The target is a phage tail assembly protein from Vibrio, possibly a single domain of it: MSETQKFKTEEKIRLAFPYEHNGEQITELVMRRPKVRDQIKLKGKCGTAHQPKVKQGSKEFYDNFDRDVEMFSMLCDVPVDLFYAMDNGDYTKCSSAYMELSQPCSVTTSET

The starting binder is a 112-residue nanobody: EVQLVESGGGLVQAGGSLRLSCVASGIDLDSIMMAWYRQPPGNERDWVATIMPFITKYADSVKGRFTVSRDNAKNTLYLQMNSLEPEDTATYYCWDFFLFIWGQGTLVTVSS

A model of the two together, with the target as the first chain:
């Protein structure tokens, strides 16, 4: 359990403005640490900044903000609509949580 | 080939200024979350600053002296460093939170 517990594996995000989804109030998000499979899924759905994919049922391309929202949606296991409706202050909490969870490992061997 | 390339480092007198650039090549910058880190000689990499959609965060040691900016059209992240101190001597790296890659770094040496 040693060195790997120095890096958080999830972050709780309390929403100042709760989101109502299907009659349920969402007041808190739990964001997990991203993995390689999340990056692969993101690229598969959204493309890249230079080769973006078209959003399903639309003529609009995913932009960089849309791609970040898709990542947050995957990591928190909530619909993207929550993030598009989110207060900018609550979104900043999500961005900060992602920063904390995505810190590069500074130690060359975590198996110690 | 995918890489981040830092440049703009060099030798500077204490109190001086430098502007570092980080250019992405062979890739898109897929997110709007990027950071600068630095590795002082013989030490671990330390966080310097992170640019996010609605806020930029700075380590306390550089706050007020360093400014991060980004030109997405040029795939370039900048670090403006003012009032440099000998303790700012380090190899500076840019980091993309969604690509999980480092550049080769650019050395900044601040002489007293």
């Amino acid at each position: 359990m040693s060195e790997t517990q120095k890096f958080k594996t999830e972050e709780k995000i309390r929403l100042a403005f709760p989101y109502e989804h299907n009659g349920e109030q969402i007041t808190e998000l739990v964001m997990r640490r991203p993995k390689v499979r999340d990056q692969i899924k993101l690229k598969g759905k959204c493309g890249t900044a230079h080769q973006p994919k078209v959003k399903q049922g639309s003529k609009e391309f995913y932009d960089n903000f849309d791609r970040d929202v898709e990542m947050f949606s995957m990591l928190c296991d909530v619909p993207v609509d929550l993030f598009y409706a989110m207060d900018n202050g609550d979104y900043t909490k999500c961005s900060s949580a992602y920063m904390e969870l995505s810190q590069p490992c500074s130690v060359t061997t975590s198996e110690t | 080939e995918v890489q981040l390339v830092e440049s703009g480092g060099g030798l500077v007198q204490a109190g001086g200024s430098l502007r570092l650039s980080c250019v992405a090549s062979g890739i898109d910058l897929d997110s709007i979350m990027m950071a600068w880190y630095r590795q002082p000689p013989g030490n671990e990499r330390d966080w310097v600053a992170t640019i996010m959609p609605f806020i930029t965060k700075y380590a306390d040691s550089v706050k007020g002296r360093f400014t991060v900016s980004r030109d997405n059209a040029k795939n370039t992240l900048y670090l403006q460093m003012n009032s440099l101190e000998p303790e700012d001597t380090a190899t500076y790296y840019c980091w993309d939170f969604f690509l999980f890659i480092w550049g080769q770094g650019t050395l900044v040496t601040v002489s007293s």

The site is mostly helical. The nanobody's CDR1 and CDR2 meet target Phe65, Asp68 and the stretch from Asn88 to Met99, while CDR3 and the framework cover target Gln39, Tyr98, Met99 and the loop around Pro104. Numbering is sequential along each chain. All structures and binding changes are computational predictions, with nothing measured. Each variant is built on and compared with the reference, the best design so far.

P53D/F54L/F97V is predicted to weaken binding sharply. In the reference, these binder positions touch target Phe65, Asn88, Tyr91, Tyr98, Met99 and Ser102. The variant has no reliable pose, plausibly because it gives up both aromatic rings and puts a charge beside target Phe65.

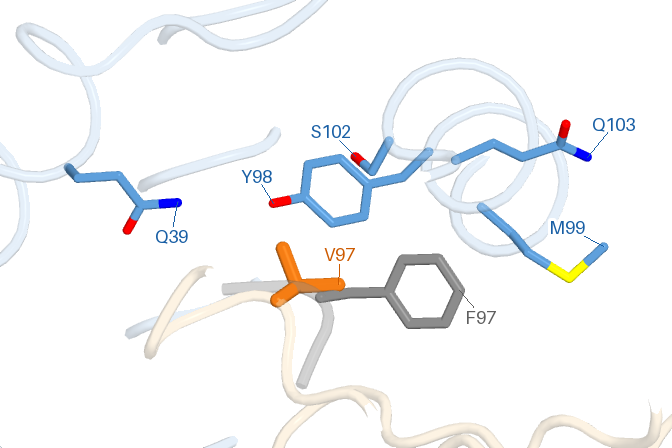
F97V, overlaid on the earlier pose, near target Tyr98, Met99 and Ser102, with the old side chain gray, the new one orange and target residues blue. These views use one predicted model apiece and draw its polar contacts as dashes; some don't hold up in repeat predictions, and the text doesn't count them.

D30S/I32T/M33I outperforms in silico and becomes the reference. Binder Ile32 lay against target Phe65 and Asp68; Thr32 hydrogen-bonds to Asp68 through both side chain and backbone, a likely better match for a carboxylate. Binder Ile33 keeps only target Ser95 from the methionine's contacts, and Ser30 removes a negative charge near Asp68. Their separate contributions are unknown.

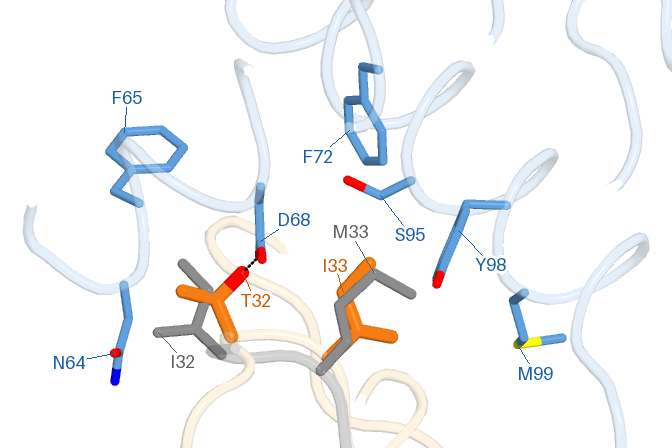
M33I and I32T beside target Phe65, Asp68, Ser95 and Tyr98.

S31K/T32N/W95T underperforms heavily in silico, with no dependable pose. It replaces the binder threonine bonded to target Asp68, removes the indole resting on target Pro104 and adds a long lysine near target Asn64. Any of these could be responsible.

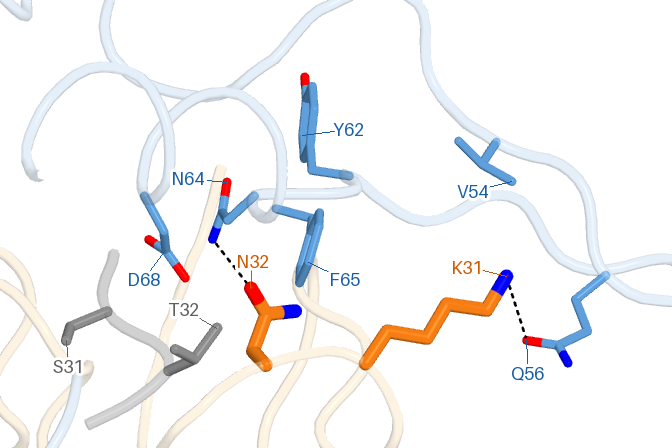
T32N and S31K near target Asn64, Phe65 and Asp68.

S30D/T50Y is predicted to weaken binding. Binder Asp30 gains a backbone hydrogen bond to target Asn64, and Tyr50 still touches target Met99, but binder Thr32 loses its side-chain bond to target Asp68. The restored charge or the bulkier ring may disturb that fit.

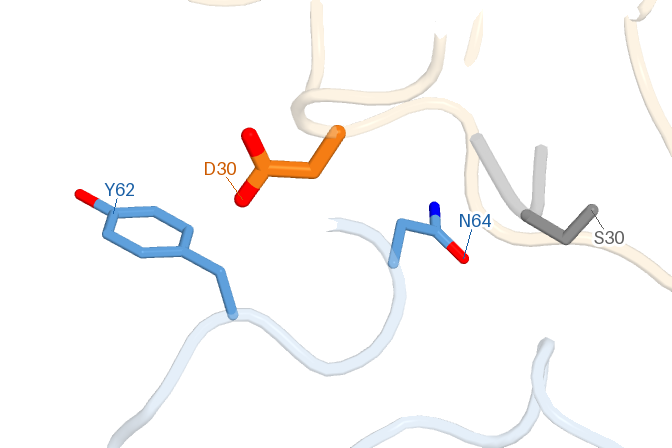
S30D near target Tyr62 and Asn64, with the old binder overlaid on the new pose.

With I33T/F97I, predicted binding falls steeply and no pose is trustworthy. Binder Ile33 had touched target Ser95, while Phe97 lay across target Tyr98, Met99 and Ser102. Isoleucine preserves hydrophobicity at 97 but not the flat ring, which may matter here.

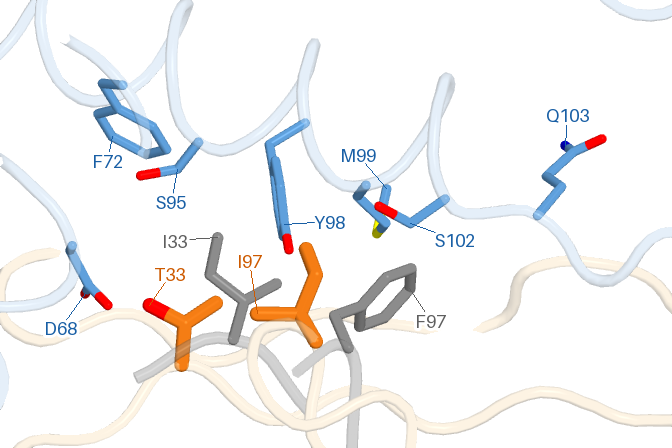
F97I and I33T near target Ser95, Tyr98 and Met99.

S31V/M52F/F97L also underperforms by a wide margin in silico and yields no credible pose. Leucine again removes the ring at binder position 97. A rigid phenylalanine may also fit poorly where flexible binder Met52 followed target Ser95, Ser96 and Met99.

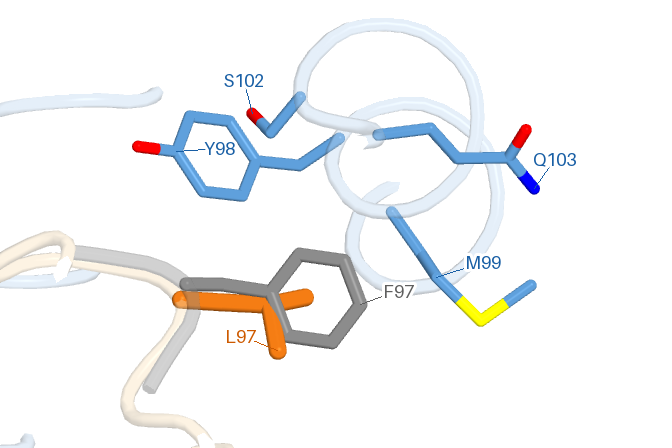
F97L beside target Tyr98, Met99 and Ser102.

I55L/W95Y leaves predicted binding essentially unchanged, so the reference stays. Binder Leu55 still contacts target Thr92, and Tyr95 still rests on target Pro104. Aromatic rings stack well against proline, and either ring appears adequate here.

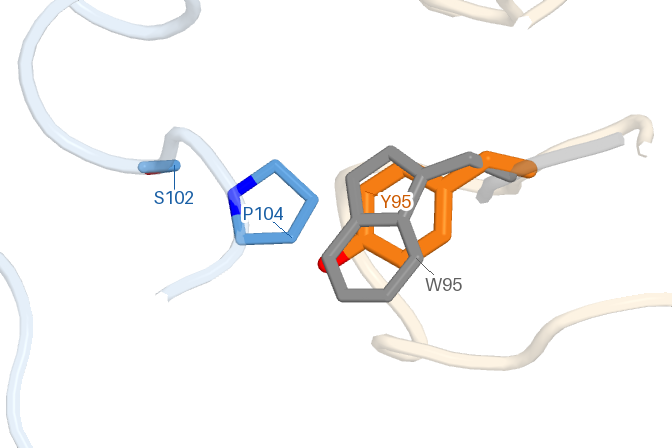
W95Y beside target Ser102 and Pro104.

L29I/T32K/F54N is predicted to weaken binding greatly. Binder Lys32 loses the threonine's hydrogen bonds to target Asp68 and forms no salt bridge in return. Binder Asn54 only grazes the surface that phenylalanine covered at target Asn88 and Tyr91, and position 29 loses its backbone bond to target Asn64. Both polar and aromatic anchoring seem to suffer.

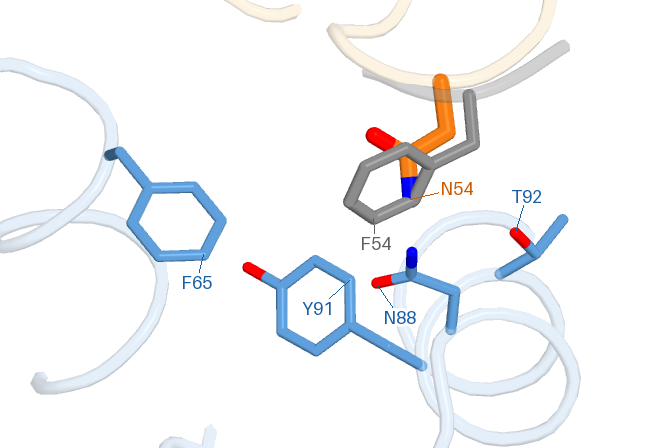
F54N near target Phe65, Asn88, Tyr91 and Thr92.

I55G/L99N is predicted to strengthen binding and is carried forward. Binder Gly55 gives up most of the contact with target Thr92, and Asn99 only brushes target Ala49 and Arg67, so direct contacts explain little. Elsewhere, binder Asp28 gains a backbone bond to target Asn64 and Ser31 meets target Phe65, suggesting that the loops settle differently.

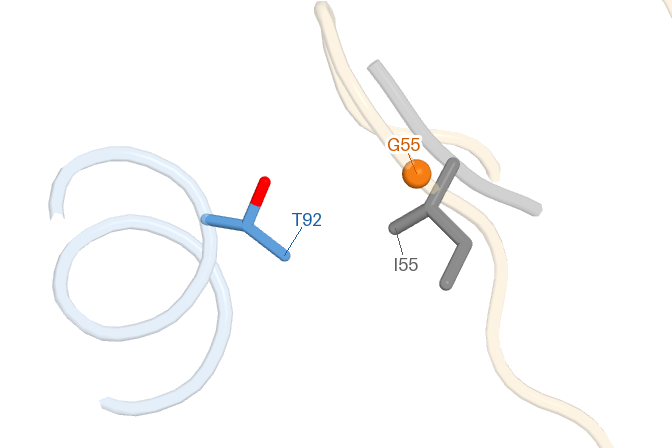
I55G beside target Thr92.

S30L/F54L/F100N underperforms severely in silico and cannot be placed reliably. In the reference, binder Ser30 bonds through its backbone to target Asn64, Phe54 spans target Phe65, Asn88 and Tyr91, and Phe100 leans on target Gln39. Losing both rings is a plausible cause.

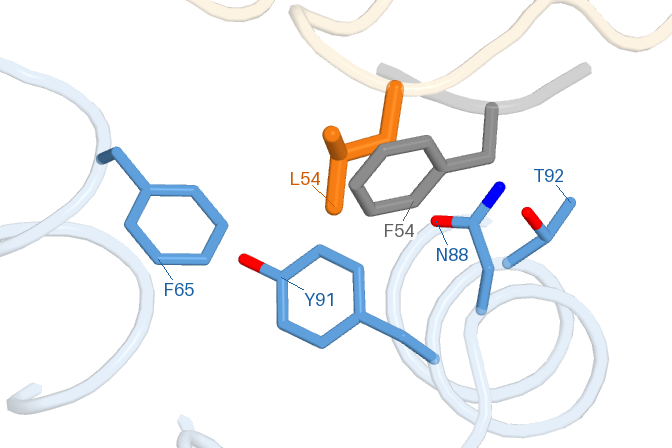
F54L near target Phe65, Asn88 and Tyr91.

G26W/L29S/F98D is predicted to bind far more weakly. Binder Phe98 sat against target Arg67, Asp68, Met71 and Tyr98; aspartate abandons that packing and brings a like charge close to Asp68, probably causing repulsion. Binder Trp26 picks up target His50, evidently without compensating, and position 29 remains peripheral.

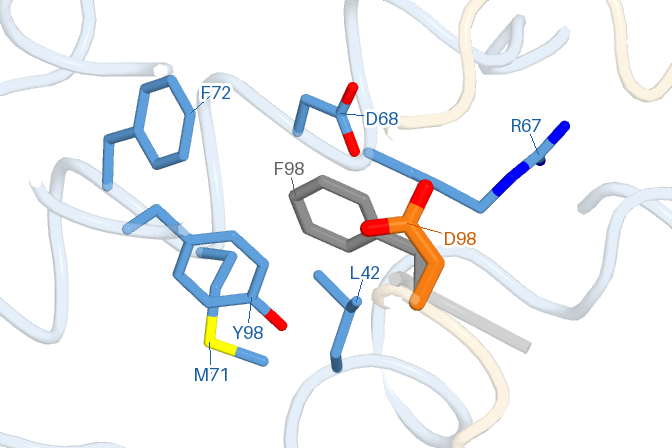
F98D among target Arg67, Asp68, Met71 and Tyr98.

In silico, T32L/I33M/G55E underperforms by a large margin. Binder Leu32 still touches target Asn64 but has no hydroxyl, and the threonine's bonds to target Arg67 and Asp68 disappear. That loss is the likeliest explanation, since binder Met33 retains target Ser95 and Tyr98, and Glu55 adds contact with target Thr92.

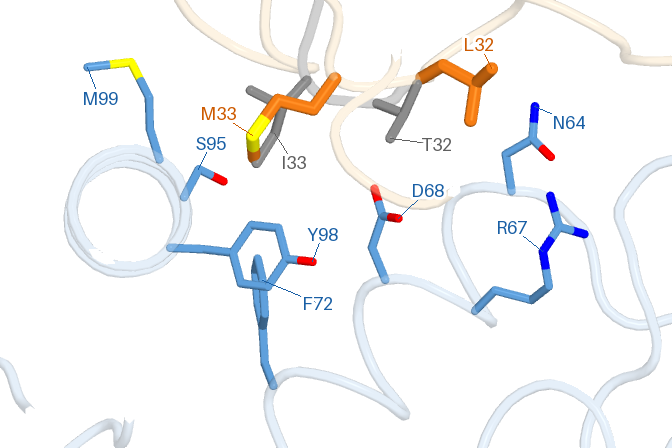
I33M and T32L near target Arg67, Asp68, Ser95 and Tyr98.

D28N/I33L/K57Y brings a large drop in predicted binding. Binder Lys57 formed a salt bridge with target Glu100, which neutral tyrosine cannot replace. Binder Leu33 also loses target Ser95, while Asn28 preserves the backbone bond to target Asn64. The changes at 57 and 33 are therefore the stronger suspects.

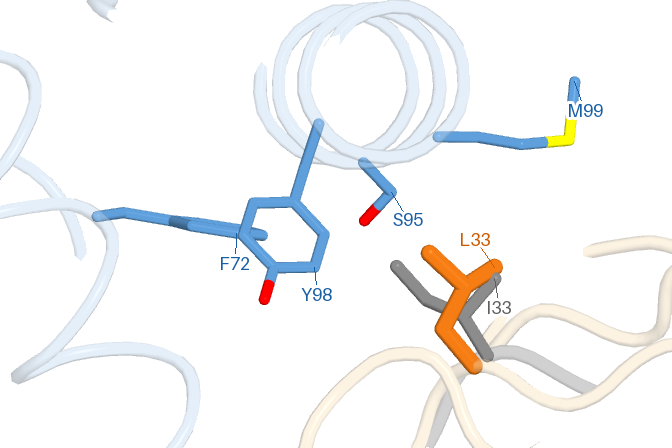
I33L near target Ser95, Tyr98 and Met99.

I27A/T50S underperforms in silico. Binder Ala27 scarcely reaches target Ala49, where isoleucine made contact. Binder Ser50 still touches target Met99, but Ile33 loses target Tyr98. Trimming both side chains probably loosens the packing.

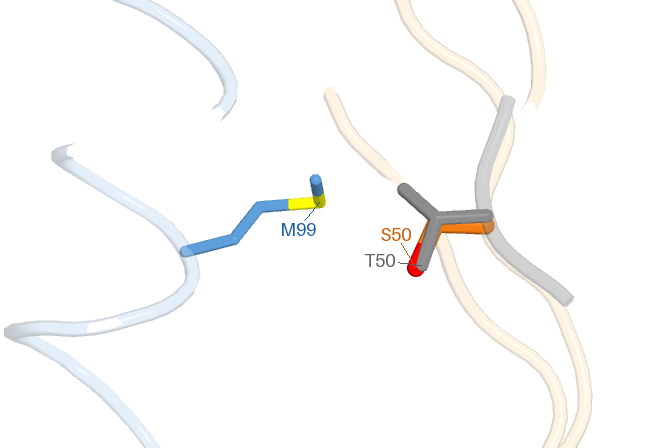
T50S beside target Met99.

L29F/F100L is predicted to weaken binding substantially. Binder Phe29 gains nothing over leucine near target Asn64, and Leu100 falls away from target Gln39, against which the ring had rested. Binder Thr32 also loses its bond to target Arg67, so the disturbance may extend beyond the edited positions.

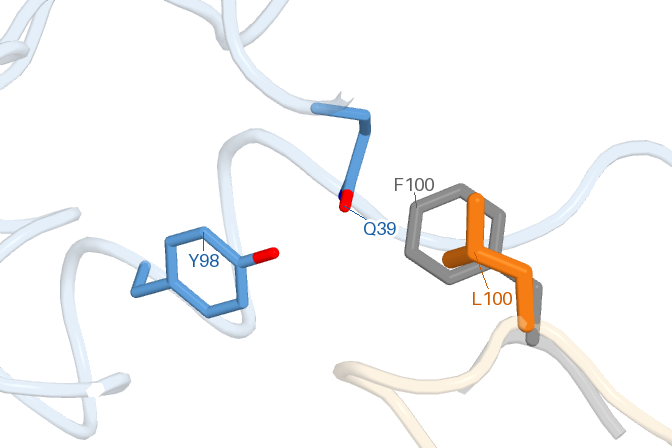
F100L near target Gln39 and Tyr98.

F54L/K57Y/F100G fares far worse in silico, with no convincing pose. It removes the binder's rings at target Tyr91 and Gln39 along with the salt bridge to target Glu100. Each substitution strips away an established contact, so the cost cannot be apportioned.

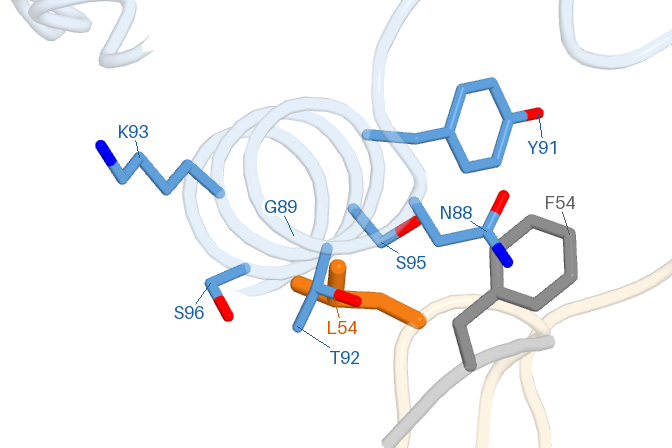
F54L, overlaid on the earlier pose, near target Asn88, Tyr91 and Thr92.

For F54Y/F97M, predicted binding is much weaker and the pose is unresolved. Binder Tyr54 keeps the ring that lay against target Tyr91 but adds a hydroxyl, while Met97 replaces the ring at target Met99 and Ser102 with a flexible chain. Even these conservative edits are poorly tolerated together.

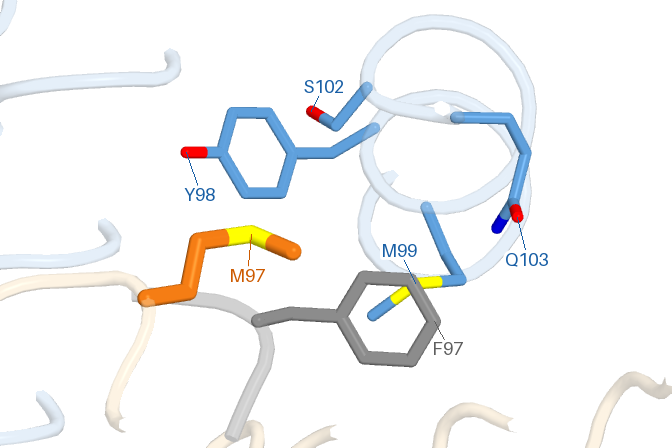
F97M near target Tyr98, Met99 and Ser102.

L29D/T32L/G55E is predicted to weaken binding. Binder Asp29 forms a salt bridge with target Arg67 and Glu55 touches target Thr92, but Leu32 again forfeits the bonds to Arg67 and target Asp68. The decline is smaller than with T32L/I33M/G55E, which could reflect the new bridge or the retained binder Ile33.

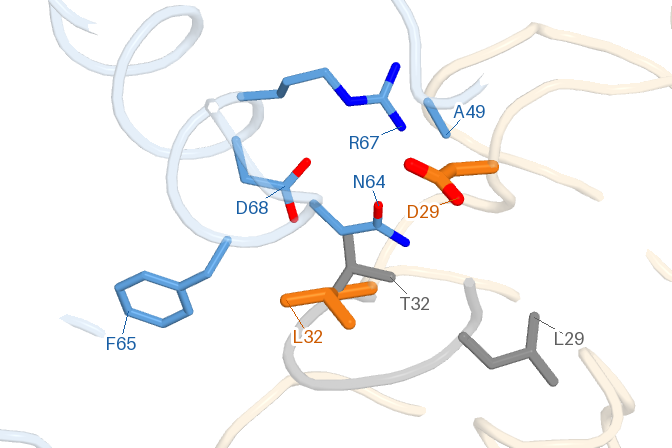
T32L and L29D near target Asn64, Arg67 and Asp68.

D28T/M34L outperforms in silico and is kept. Binder Thr28 retains the aspartate's backbone bond to target Asn64 and adds a side-chain hydrogen bond to the same amide, a plausible source of the gain. Binder position 34 has no steady target contact before or after, though an indirect effect remains possible.

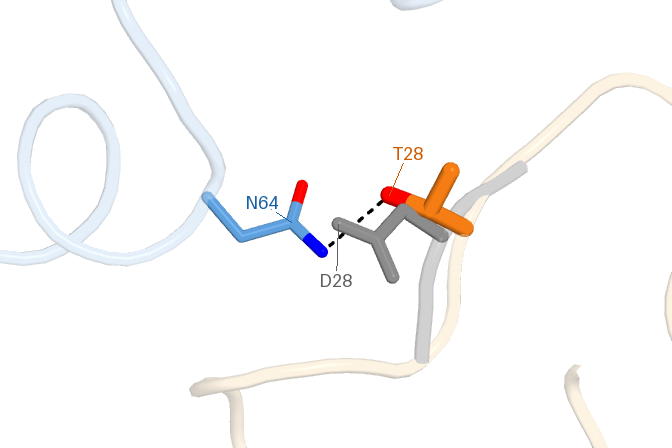
D28T beside target Asn64.

The best design carries D28T/D30S/I32T/M33I/M34L/I55G/L99N and far outperforms the starting binder in silico, with a confidently predicted interface: EVQLVESGGGLVQAGGSLRLSCVASGITLSSTILAWYRQPPGNERDWVATIMPFGTKYADSVKGRFTVSRDNAKNTLYLQMNSLEPEDTATYYCWDFFNFIWGQGTLVTVSS

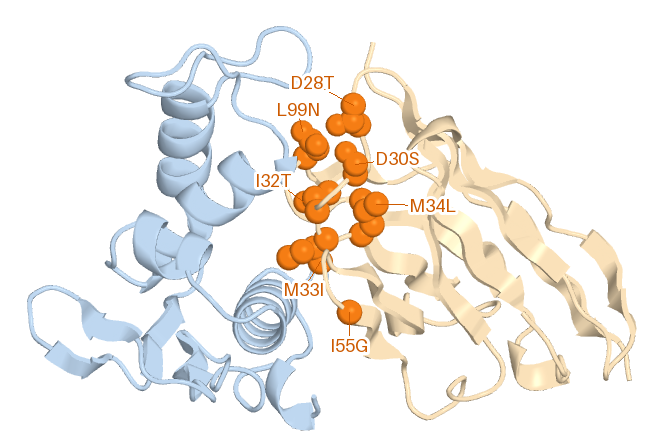
The final complex, with the target pale blue, the binder pale orange and side chains that differ from the start as orange spheres.

The predictions favor small polar side chains in CDR1 beside a largely aromatic contact surface, although no edit was tested alone. Binder Thr28, Ser30 and Thr32 suit target Asn64, Arg67 and Asp68, and every replacement of Thr32 comes with weaker predicted binding. Isoleucine is preferred at binder positions 27 and 33, against target Ala49 and Ser95 respectively.

Phenylalanine is favored at binder position 54 against target Phe65 and Tyr91, at 97 against target Met99 and Ser102, at 98 against target Met71 and Tyr98, and at 100 against target Gln39. Binder position 95 accepts tryptophan or tyrosine over target Pro104, position 57 favors lysine opposite target Glu100, and position 55 can do without a side chain. The models argue against exchanging the phenylalanines for aliphatic or polar residues, removing the hydroxyl at binder position 32, and placing a negative charge at binder position 98 next to target Asp68.